The target is a YbaB/EbfC family DNA-binding protein from Tomitella. Its binding site combines short strands, an exposed loop and a neighbouring helix that carries both acidic and basic side chains. The binder is a 125-residue nanobody.

Target sequence: MADQGMTVESGDGMAAAVESAWTQVERLRGCAEQMRAAVGTGSSADGSVEAEVDGLGMPAALRLHEEVRALRGPELGARVVEAFAAASHDLARRHRAVQVELGLA

Starting nanobody: QVQLVETGGGLVQTGGSLRLSCKASGRTSDTKIMGWFRQAPGKERDFVAKIYWRGGRTTYADSVKGRFTISRDNASNMVYLLMNNLKPEDTAVYYCAAGEGPFSRFESPEDADYWGQGTQVTVSS

This is the structural model for those sequences.
């Protein structure tokens, strides 16, 4: 019989819903932390320039190999852009993998 | 669409040499990088070597540096792996791989867009 206007399922359902919500919050927090710690890496198509971006997508490293000495400025600039674009794509892939691993995707 | 076919595997004695070939049928300028991976029984597929098609720049796993040489032939769309001074731990199925999209380092299996069927290399003591 109901007590004080509240059913057993009402109280049990609320407690289960709150517990489920807190579990989801913890997964999202863990996901965000891992995504911020990730590093994306990439290179130009010819391999002459390599780049890294941090977990927020900001440039973190740039490496120019010997082959760049034969490039003119605009060509080198294009390689740098290409390398960072590849690094950003890699970061996105790693971010997706974290989301899948933690059950969020 | 790129199709990769490896040849040249076989049985060889320790200290011997072997040359693997990979024919990349249907390769276009979109194929920026090619390489070799290997898988020993019960292990994950591991990076061996890569070559950037346009610049010819090569990179090797530490365990094979100085012994293995990757090369390419633009005219025939072939990639080769010359393996010298082979050791029993080099025993594995060797896979040719290719990448078309924006590149990560191409040193993990998930970085490859295309795979060959593999060729067995067995190095006897």
């Amino acid at each position: 019989m109901a007590d004080q206007g509240m059913t057993v399922e009402s109280g049990d359902g609320m407690a289960a819903a709150v517990e489920s919500a807190w579990t989801q919050v913890e997964r999202l927090r863990g996901c965000a932390e891992q995504m911020r710690a990730a590093v994306g890496t990439g290179s130009s198509a010819d391999g002459s320039v390599e780049a890294e971006v941090d977990g927020l997508g900001m440039p973190a490293a740039l490496r120019l190999h010997e082959e760049v000495r034969a490039l003119r400025g605009p060509e080198l600039g294009a390689r740098v852009v290409e390398a960072f674009a590849a690094a950003s794509h890699d970061l996105a892939r790693r971010h997706r993998a974290v989301q899948v691993e933690l059950g969020l995707a | 669409q790129v199709q990769l076919v490896e040849t040249g595997g076989g049985l060889v004695q320790t200290g011997g040499s072997l040359r693997l070939s990979c024919k990349a049928s249907g390769r276009t300028s979109d194929t920026k990088i090619m390489g070799w991976f290997r898988q020993a029984p019960g292990k994950e597929r591991d990076f061996v070597a890569k070559i950037y098609w346009r610049g010819g720049r090569t990179t090797y796993a530490d365990s094979v540096k100085g012994r293995f040489t990757i090369s390419r032939d633009n005219a025939s769309n072939m990639v080769y792996l010359l393996m010298n001074n082979l050791k029993p731990e080099d025993t594995a199925v060797y896979y040719c791989a290719a990448g078309e999209g924006p590149f990560s380092r191409f040193e993990s299996p998930e970085d490859a867009d295309y795979w060959g069927q593999g060729t067995q290399v067995t190095v006897s003591s």

Residues are numbered sequentially along each chain, not by an antibody scheme. All structures and binding effects here were computed, and only experiments could confirm them.

In the starting model, Y52, R54 and R57 of the binder's CDR2 gathered around the target's S43 to G47 stretch and nearby H65. CDR3 reached from the target's strand residues T41 and E52 to the helix bearing A86, H89, D90 and R93. This nanobody was the first working design.

## Variant 1: R57->K and S104->Q

The R57->K, S104->Q variant was predicted to bind less tightly than the working design. R57 had rested against target G47 and hydrogen-bonded to H65, while S104 touched target D90. Lysine keeps the charge but lacks arginine's flat, hydrogen-bonding tip, and glutamine needs more room than serine. Either might have mattered, but the variant could not be placed reliably on the target.

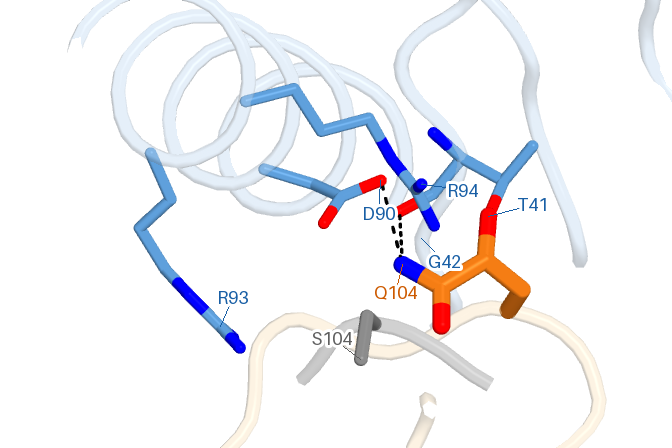
S104->Q near target T41, D90 and R93, with the old side chain gray, the new one orange and target residues blue. Only one of the repeated predictions is pictured each time, with dashes for its possible hydrogen bonds; only those that persist from model to model count as bonds in the text.

## Variant 2: R57->M and S104->T

R57->M with S104->T yielded a binder expected to grip less firmly than the working design. Methionine cannot reproduce arginine's hydrogen bond to target H65, and threonine adds a methyl group where serine met target D90. The binding geometry was uncertain, so these remained only possible causes.

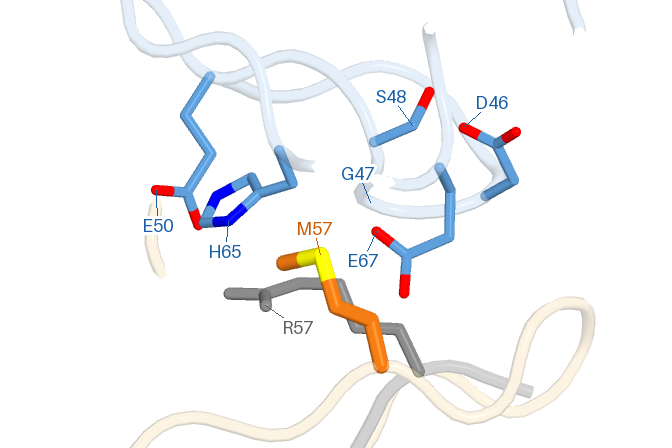
R57->M beside target G47, H65 and E67.

## Variant 3: Y52->R and F103->Y

Where Y52->R and F103->Y were made, predicted affinity slipped. Binder Y52 had hydrogen-bonded to target S43 and lain against D46 and G47, while F103 covered target A45. No dependable model emerged, but a flexible arginine may suit this loop less well than a ring, and the added hydroxyl at 103 may have lacked a partner.

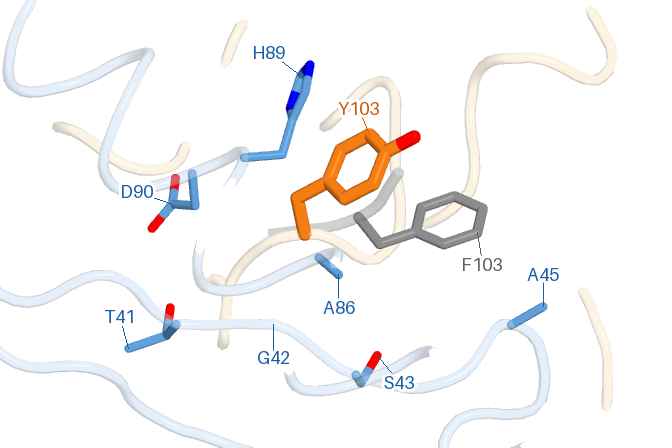
F103->Y among target S43, A45, A86 and H89.

## Variant 4: Y52->Q and P102->T

The Y52->Q, P102->T variant was expected to bind more weakly than the working design. It gave up both the ring on the target loop and the proline that sat against target A86 and H89. Proline also restricts the backbone, so CDR3 may have loosened, although the new contacts could not be established.

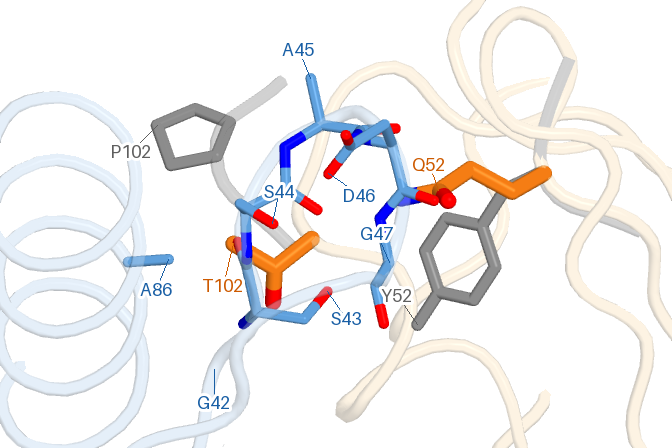
Y52->Q and P102->T, laid onto the working design's pose, near target S43, D46, G47 and A86.

## Variant 5: Y52->R and R57->M

Pairing Y52->R with R57->M gave a looser computed grip than the working design's. The original side chains had both touched target G47 and hydrogen-bonded to target S43 and H65, respectively. Replacing them plausibly weakened CDR2's hold, though the variant's position was too uncertain to tell.

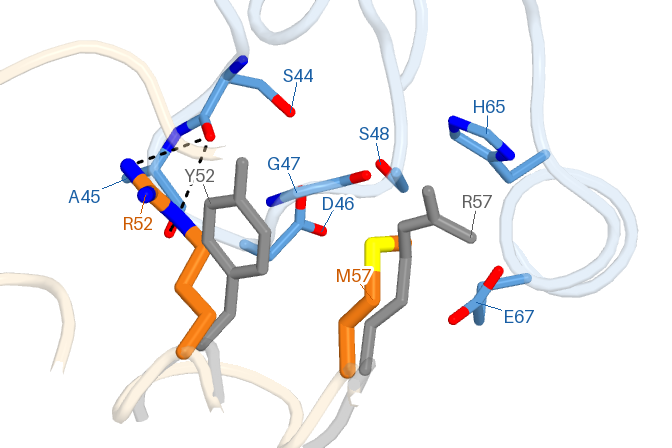
R57->M and Y52->R around target D46, G47 and H65.

## Variant 6: G55->L and S104->G

With G55->L and S104->G, predicted affinity was roughly preserved, and the working design stayed as it was. G55 had no steady contact, and S104 had leaned on target D90. The result hinted that the serine side chain was dispensable, but without a trustworthy model, compensation by leucine could not be excluded.

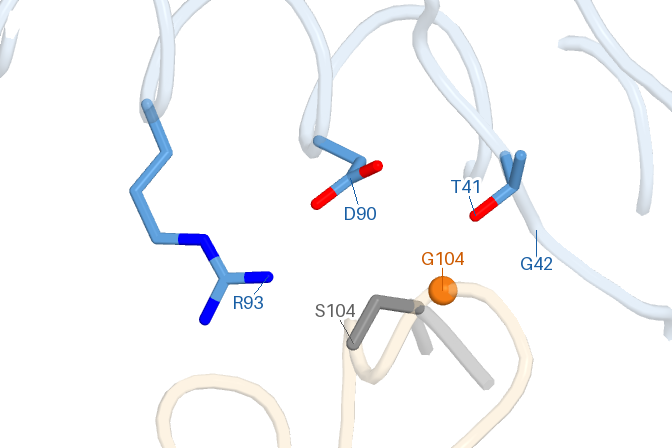
S104->G near target T41, G42, D90 and R93.

## Variant 7: R54->I and R105->Y

The R54->I, R105->Y variant was predicted to bind more tightly than the working design. Each arginine had sat near a positive charge, R54 by target R79 and R105 by target R63. Isoleucine kept the contact with target D46 without that repulsion.

Tyrosine gave up a salt bridge to target E52 but spread across T41, G42, E50 and E52. It hydrogen-bonded to target E52 and R63 and made a backbone hydrogen bond with T41. A neutral, polar ring probably suited this patch of mixed charge better. Both substitutions were carried forward.

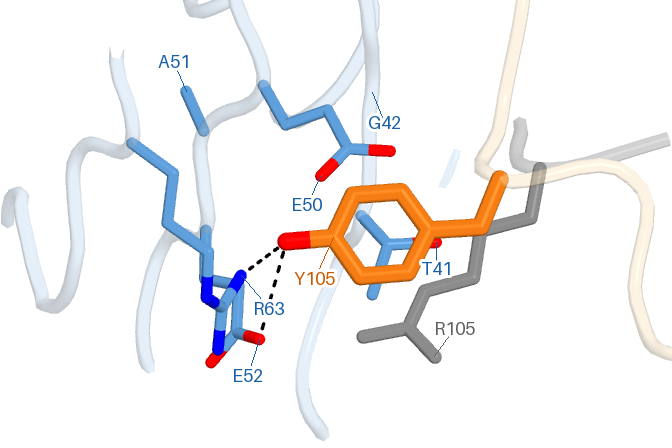
R105->Y beside target T41, G42, E50, E52 and R63.

## Variant 8: K32->S and S104->R

K32->S and S104->R produced a binder modelled to grip far less firmly than the new working design. K32, in CDR1, had touched target A45, and S104 had touched D90. Arginine might look a natural partner for that aspartate, but target R93 lies close by. Crowding or repulsion was plausible, though no reliable structure supported either.

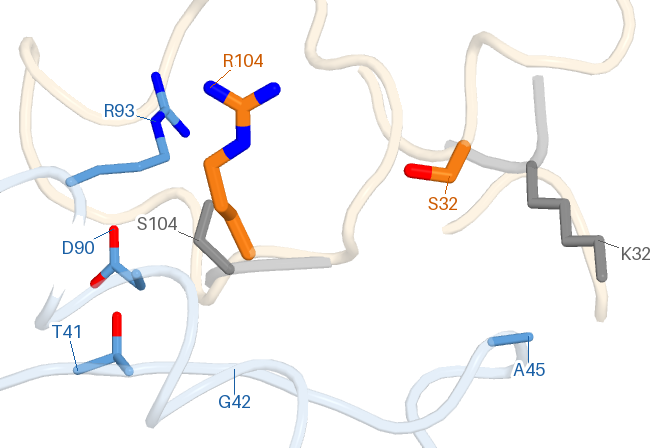
S104->R and K32->S with target A45, D90 and R93.

## Variant 9: K32->Y and G99->Q

Where K32->Y and G99->Q were made, predicted affinity climbed sharply. The contacts did not explain why. Y32 lost lysine's contact with target A45 and made no steady replacement, Q99 only grazed target R93, and binder Y105 lost its hydrogen bond to target R63. The new residues may have steadied the binder's own loops, but neither could be credited alone. This variant became the working design.

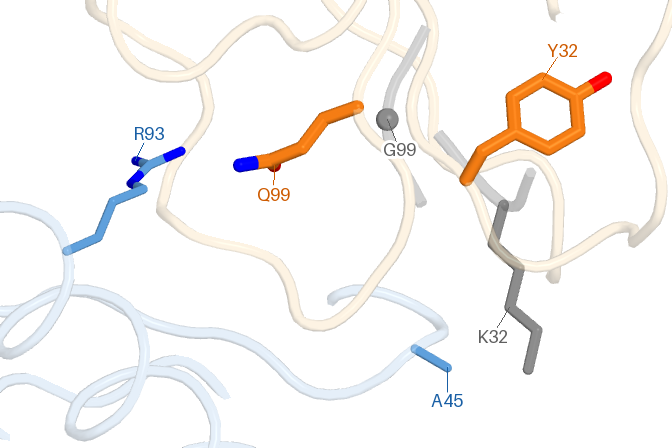
K32->Y and G99->Q with target A45 and R93.

## Variant 10: P102->F and Y105->K

The P102->F, Y105->K variant was expected to bind far less tightly than the working design. Phenylalanine kept proline's contact with target A86 and reached S44, A45 and E82, but left H89. Lysine held on to target T41 alone, losing tyrosine's hydrogen bonds to E52 and the A51 backbone while putting a positive charge near R63. Wider contact at 102 was not enough to rescue the pair.

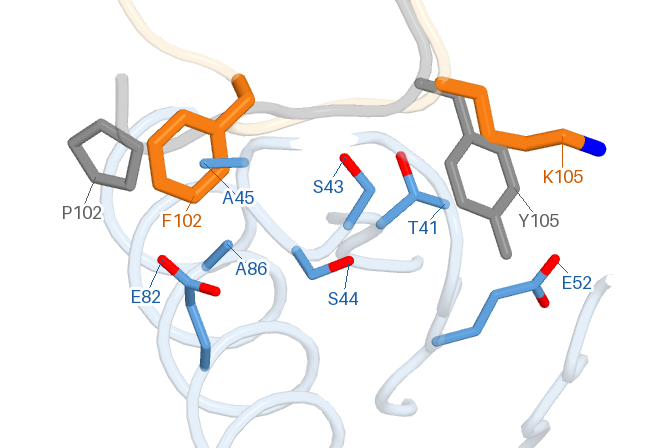
Y105->K and P102->F among target T41, A45, E52, E82 and A86.

## Variant 11: Q99->L and P102->G

Q99->L with P102->G yielded a much weaker predicted grip. Leucine lost glutamine's light touch on target R93, and glycine merely brushed A86 where proline had met both A86 and H89. Binder Y105 also traded its hydrogen bond to the target's A51 backbone for one to R63. Lost packing and a floppier CDR3 were plausible causes.

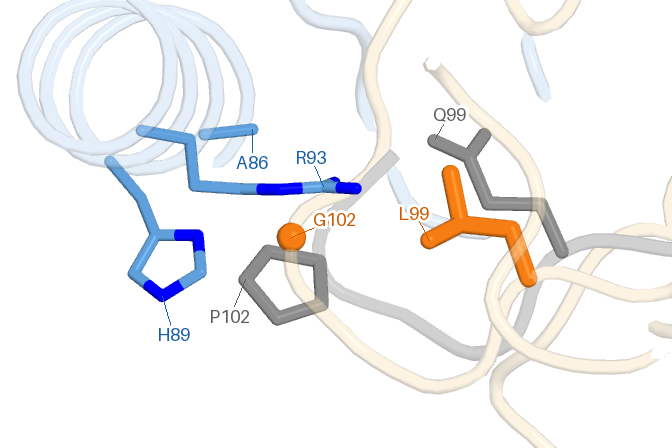
P102->G and Q99->L near target A86, H89 and R93.

## Variant 12: I54->V and S104->R

With I54->V and S104->R, computed affinity fell. Valine still touched target D46, as isoleucine had. Arginine kept serine's contact with target D90 but also pressed against the like-charged R93. Binder E110 lost its backbone hydrogen bond to that same residue, and Y105 let go of target G42 and A51 while bonding to R63. The arginine seemed the likelier cause, although it was never tested alone.

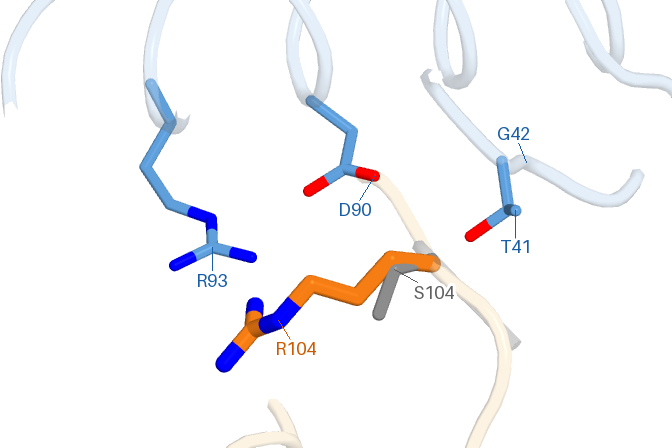
S104->R beside target T41, G42, D90 and R93.

## Variant 13: Q99->N and F103->M

The Q99->N, F103->M variant was predicted to bind much more weakly than the working design. The shorter asparagine no longer reached target R93. Methionine retained phenylalanine's backbone hydrogen bond with target S43 and its contact with A45, and added packing against S43. Binder Y105 lost its bond to the target's A51 backbone. These modest shifts did not readily account for so large a drop.

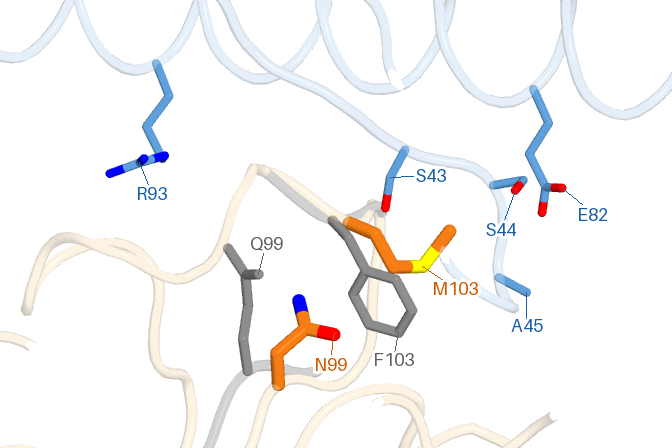
F103->M and Q99->N with target S43, A45 and R93.

## Variant 14: Y52->R and F103->L

Y52->R and F103->L gave a binder expected to hold far less firmly than the working design. Both original residues had hydrogen-bonded to target S43 and packed along the adjoining loop. The variant had no convincing placement, but that stretch of small residues may favor flat aromatic partners.

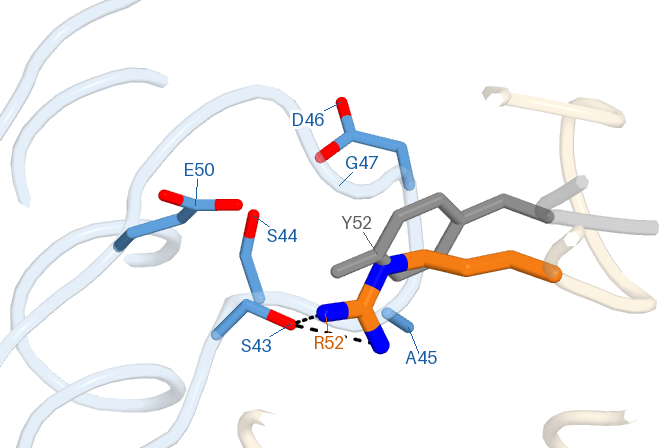
Y52->R beside target S43, A45, D46 and G47.

## Variant 15: Y52->D and Y105->N

Where Y52->D and Y105->N were made, predicted affinity dropped steeply. One tyrosine had covered the target loop and the other its strands. The new contacts were unresolved, but short polar side chains would cover less of either surface, and aspartate could be repelled by target D46.

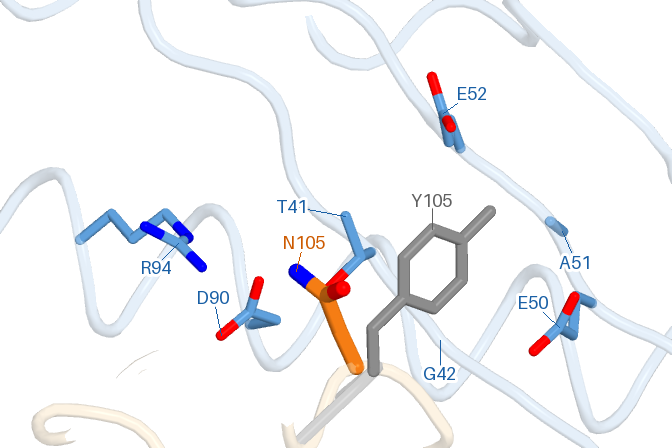
Y105->N, laid onto the working design's pose, near target T41, E50, A51 and E52.

## Variant 16: I54->S and S108->Y

The I54->S, S108->Y variant was expected to bind about as well as the working design and was not adopted. Serine only skimmed target A45 and D46, where isoleucine had rested on D46. Position 108 went from no steady contact to a glancing one with target R94. Unless the effects cancelled, neither position seemed to contribute much.

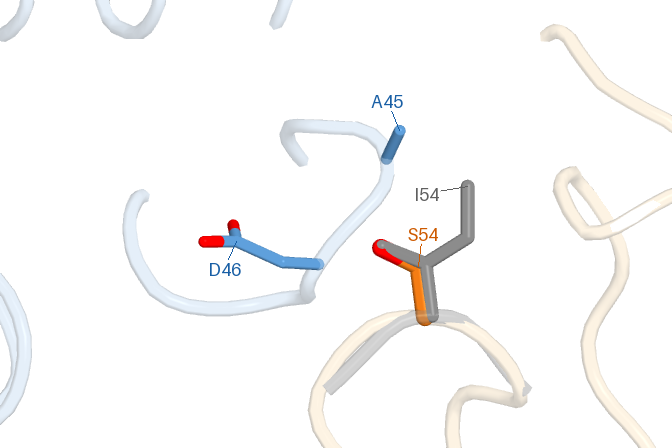
I54->S next to target A45 and D46.

## Variant 17: I54->S and Y105->R

I54->S with Y105->R yielded a weaker modelled grip than the working design's. Serine again made only faint contact with target A45 and D46. Arginine kept hold of target T41 and restored the salt bridge to E52, but lost tyrosine's contacts with G42, E50 and A51. Since I54->S was tolerated in variant 16, this suggested that tyrosine's broad fit was worth more than the salt bridge.

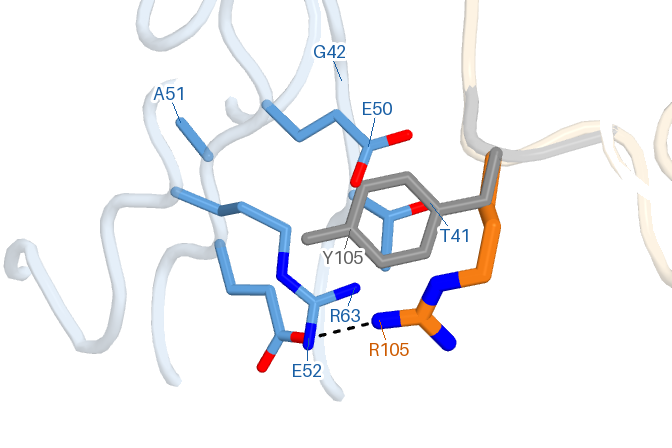
Y105->R beside target T41, E50, E52 and R63.

## Variant 18: P102->G and Y105->D

With P102->G and Y105->D, computed affinity fell a long way. Glycine removed the ring that had met target A86 and H89, and aspartate put a negative charge where tyrosine had lain on target E50 and E52. Lost packing and repulsion were reasonable suspects, though the complex could not be modelled with confidence.

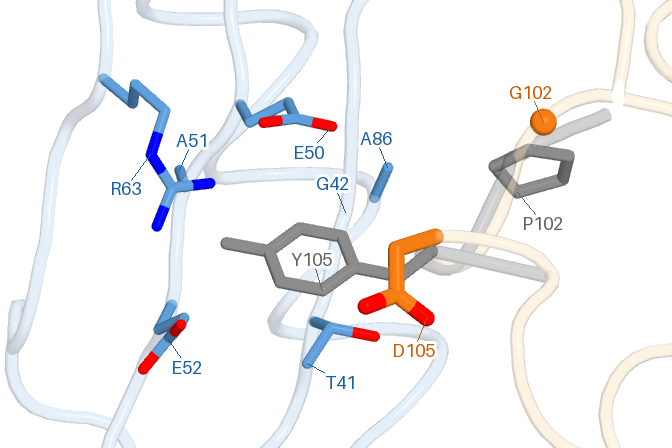
Y105->D and P102->G, laid onto the working design's pose, near target E50, E52, R63 and A86.

## Variant 19: F103->I and D111->Y

The F103->I, D111->Y variant was predicted to bind far less tightly than the working design. Isoleucine preserved the backbone hydrogen bond with target S43 and the contact with A45. D111, despite lying near target D90, had formed salt bridges with R93 and R94, whereas tyrosine offered only a hydrogen bond to R94. Binder S104 also left target D90, and Y105 lost its bond to target A51. The missing salt bridges were the most visible explanation, though losing the ring at 103 may have contributed.

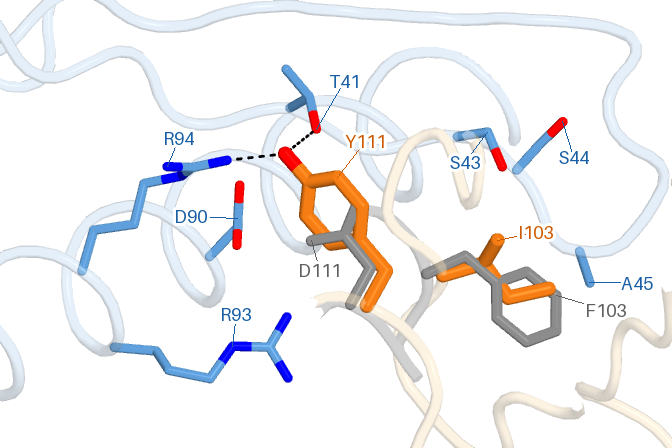
F103->I and D111->Y among target S43, A45, D90, R93 and R94.

## The final design

The best design overall was variant 9, which carried K32->Y, R54->I, G99->Q and R105->Y and was predicted to bind far more tightly than the starting nanobody.

Final sequence: QVQLVETGGGLVQTGGSLRLSCKASGRTSDTYIMGWFRQAPGKERDFVAKIYWIGGRTTYADSVKGRFTISRDNASNMVYLLMNNLKPEDTAVYYCAAQEGPFSYFESPEDADYWGQGTQVTVSS

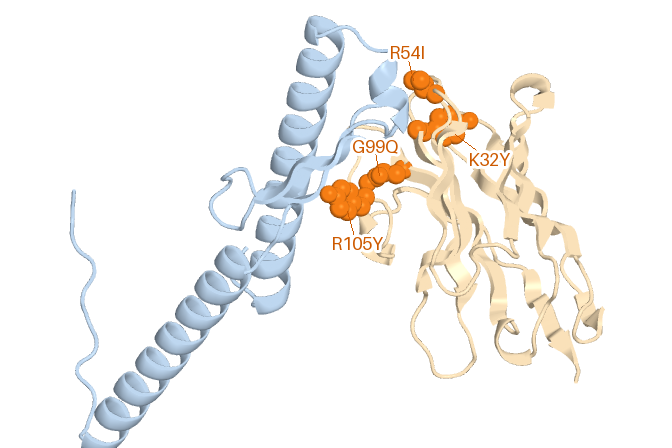
The final complex, with the target pale blue, the binder pale orange and the side chains that differ from the start as orange spheres.

## What this target wants

On the target's strands, the predictions favor tyrosine at binder position 105, where it can both pack and hydrogen-bond. Around the target loop, they favor the binder's aromatic Y52 and F103, with R57 reaching target H65 and forming a salt bridge with E67. Along the helix, they favor proline at 102, a small residue at 104 and an acidic D111 facing target R93 and R94. Binder Y32 and Q99 are favored as a pair despite little direct contact, while position 54 appears to accept neutral side chains of different sizes.

Because substitutions came in pairs, these preferences are inferences. The predictions argue against placing positive charge near target R63 or R93, replacing the interface's aromatic rings with short or flexible side chains, and giving up the binder's P102 or the salt bridges of its D111.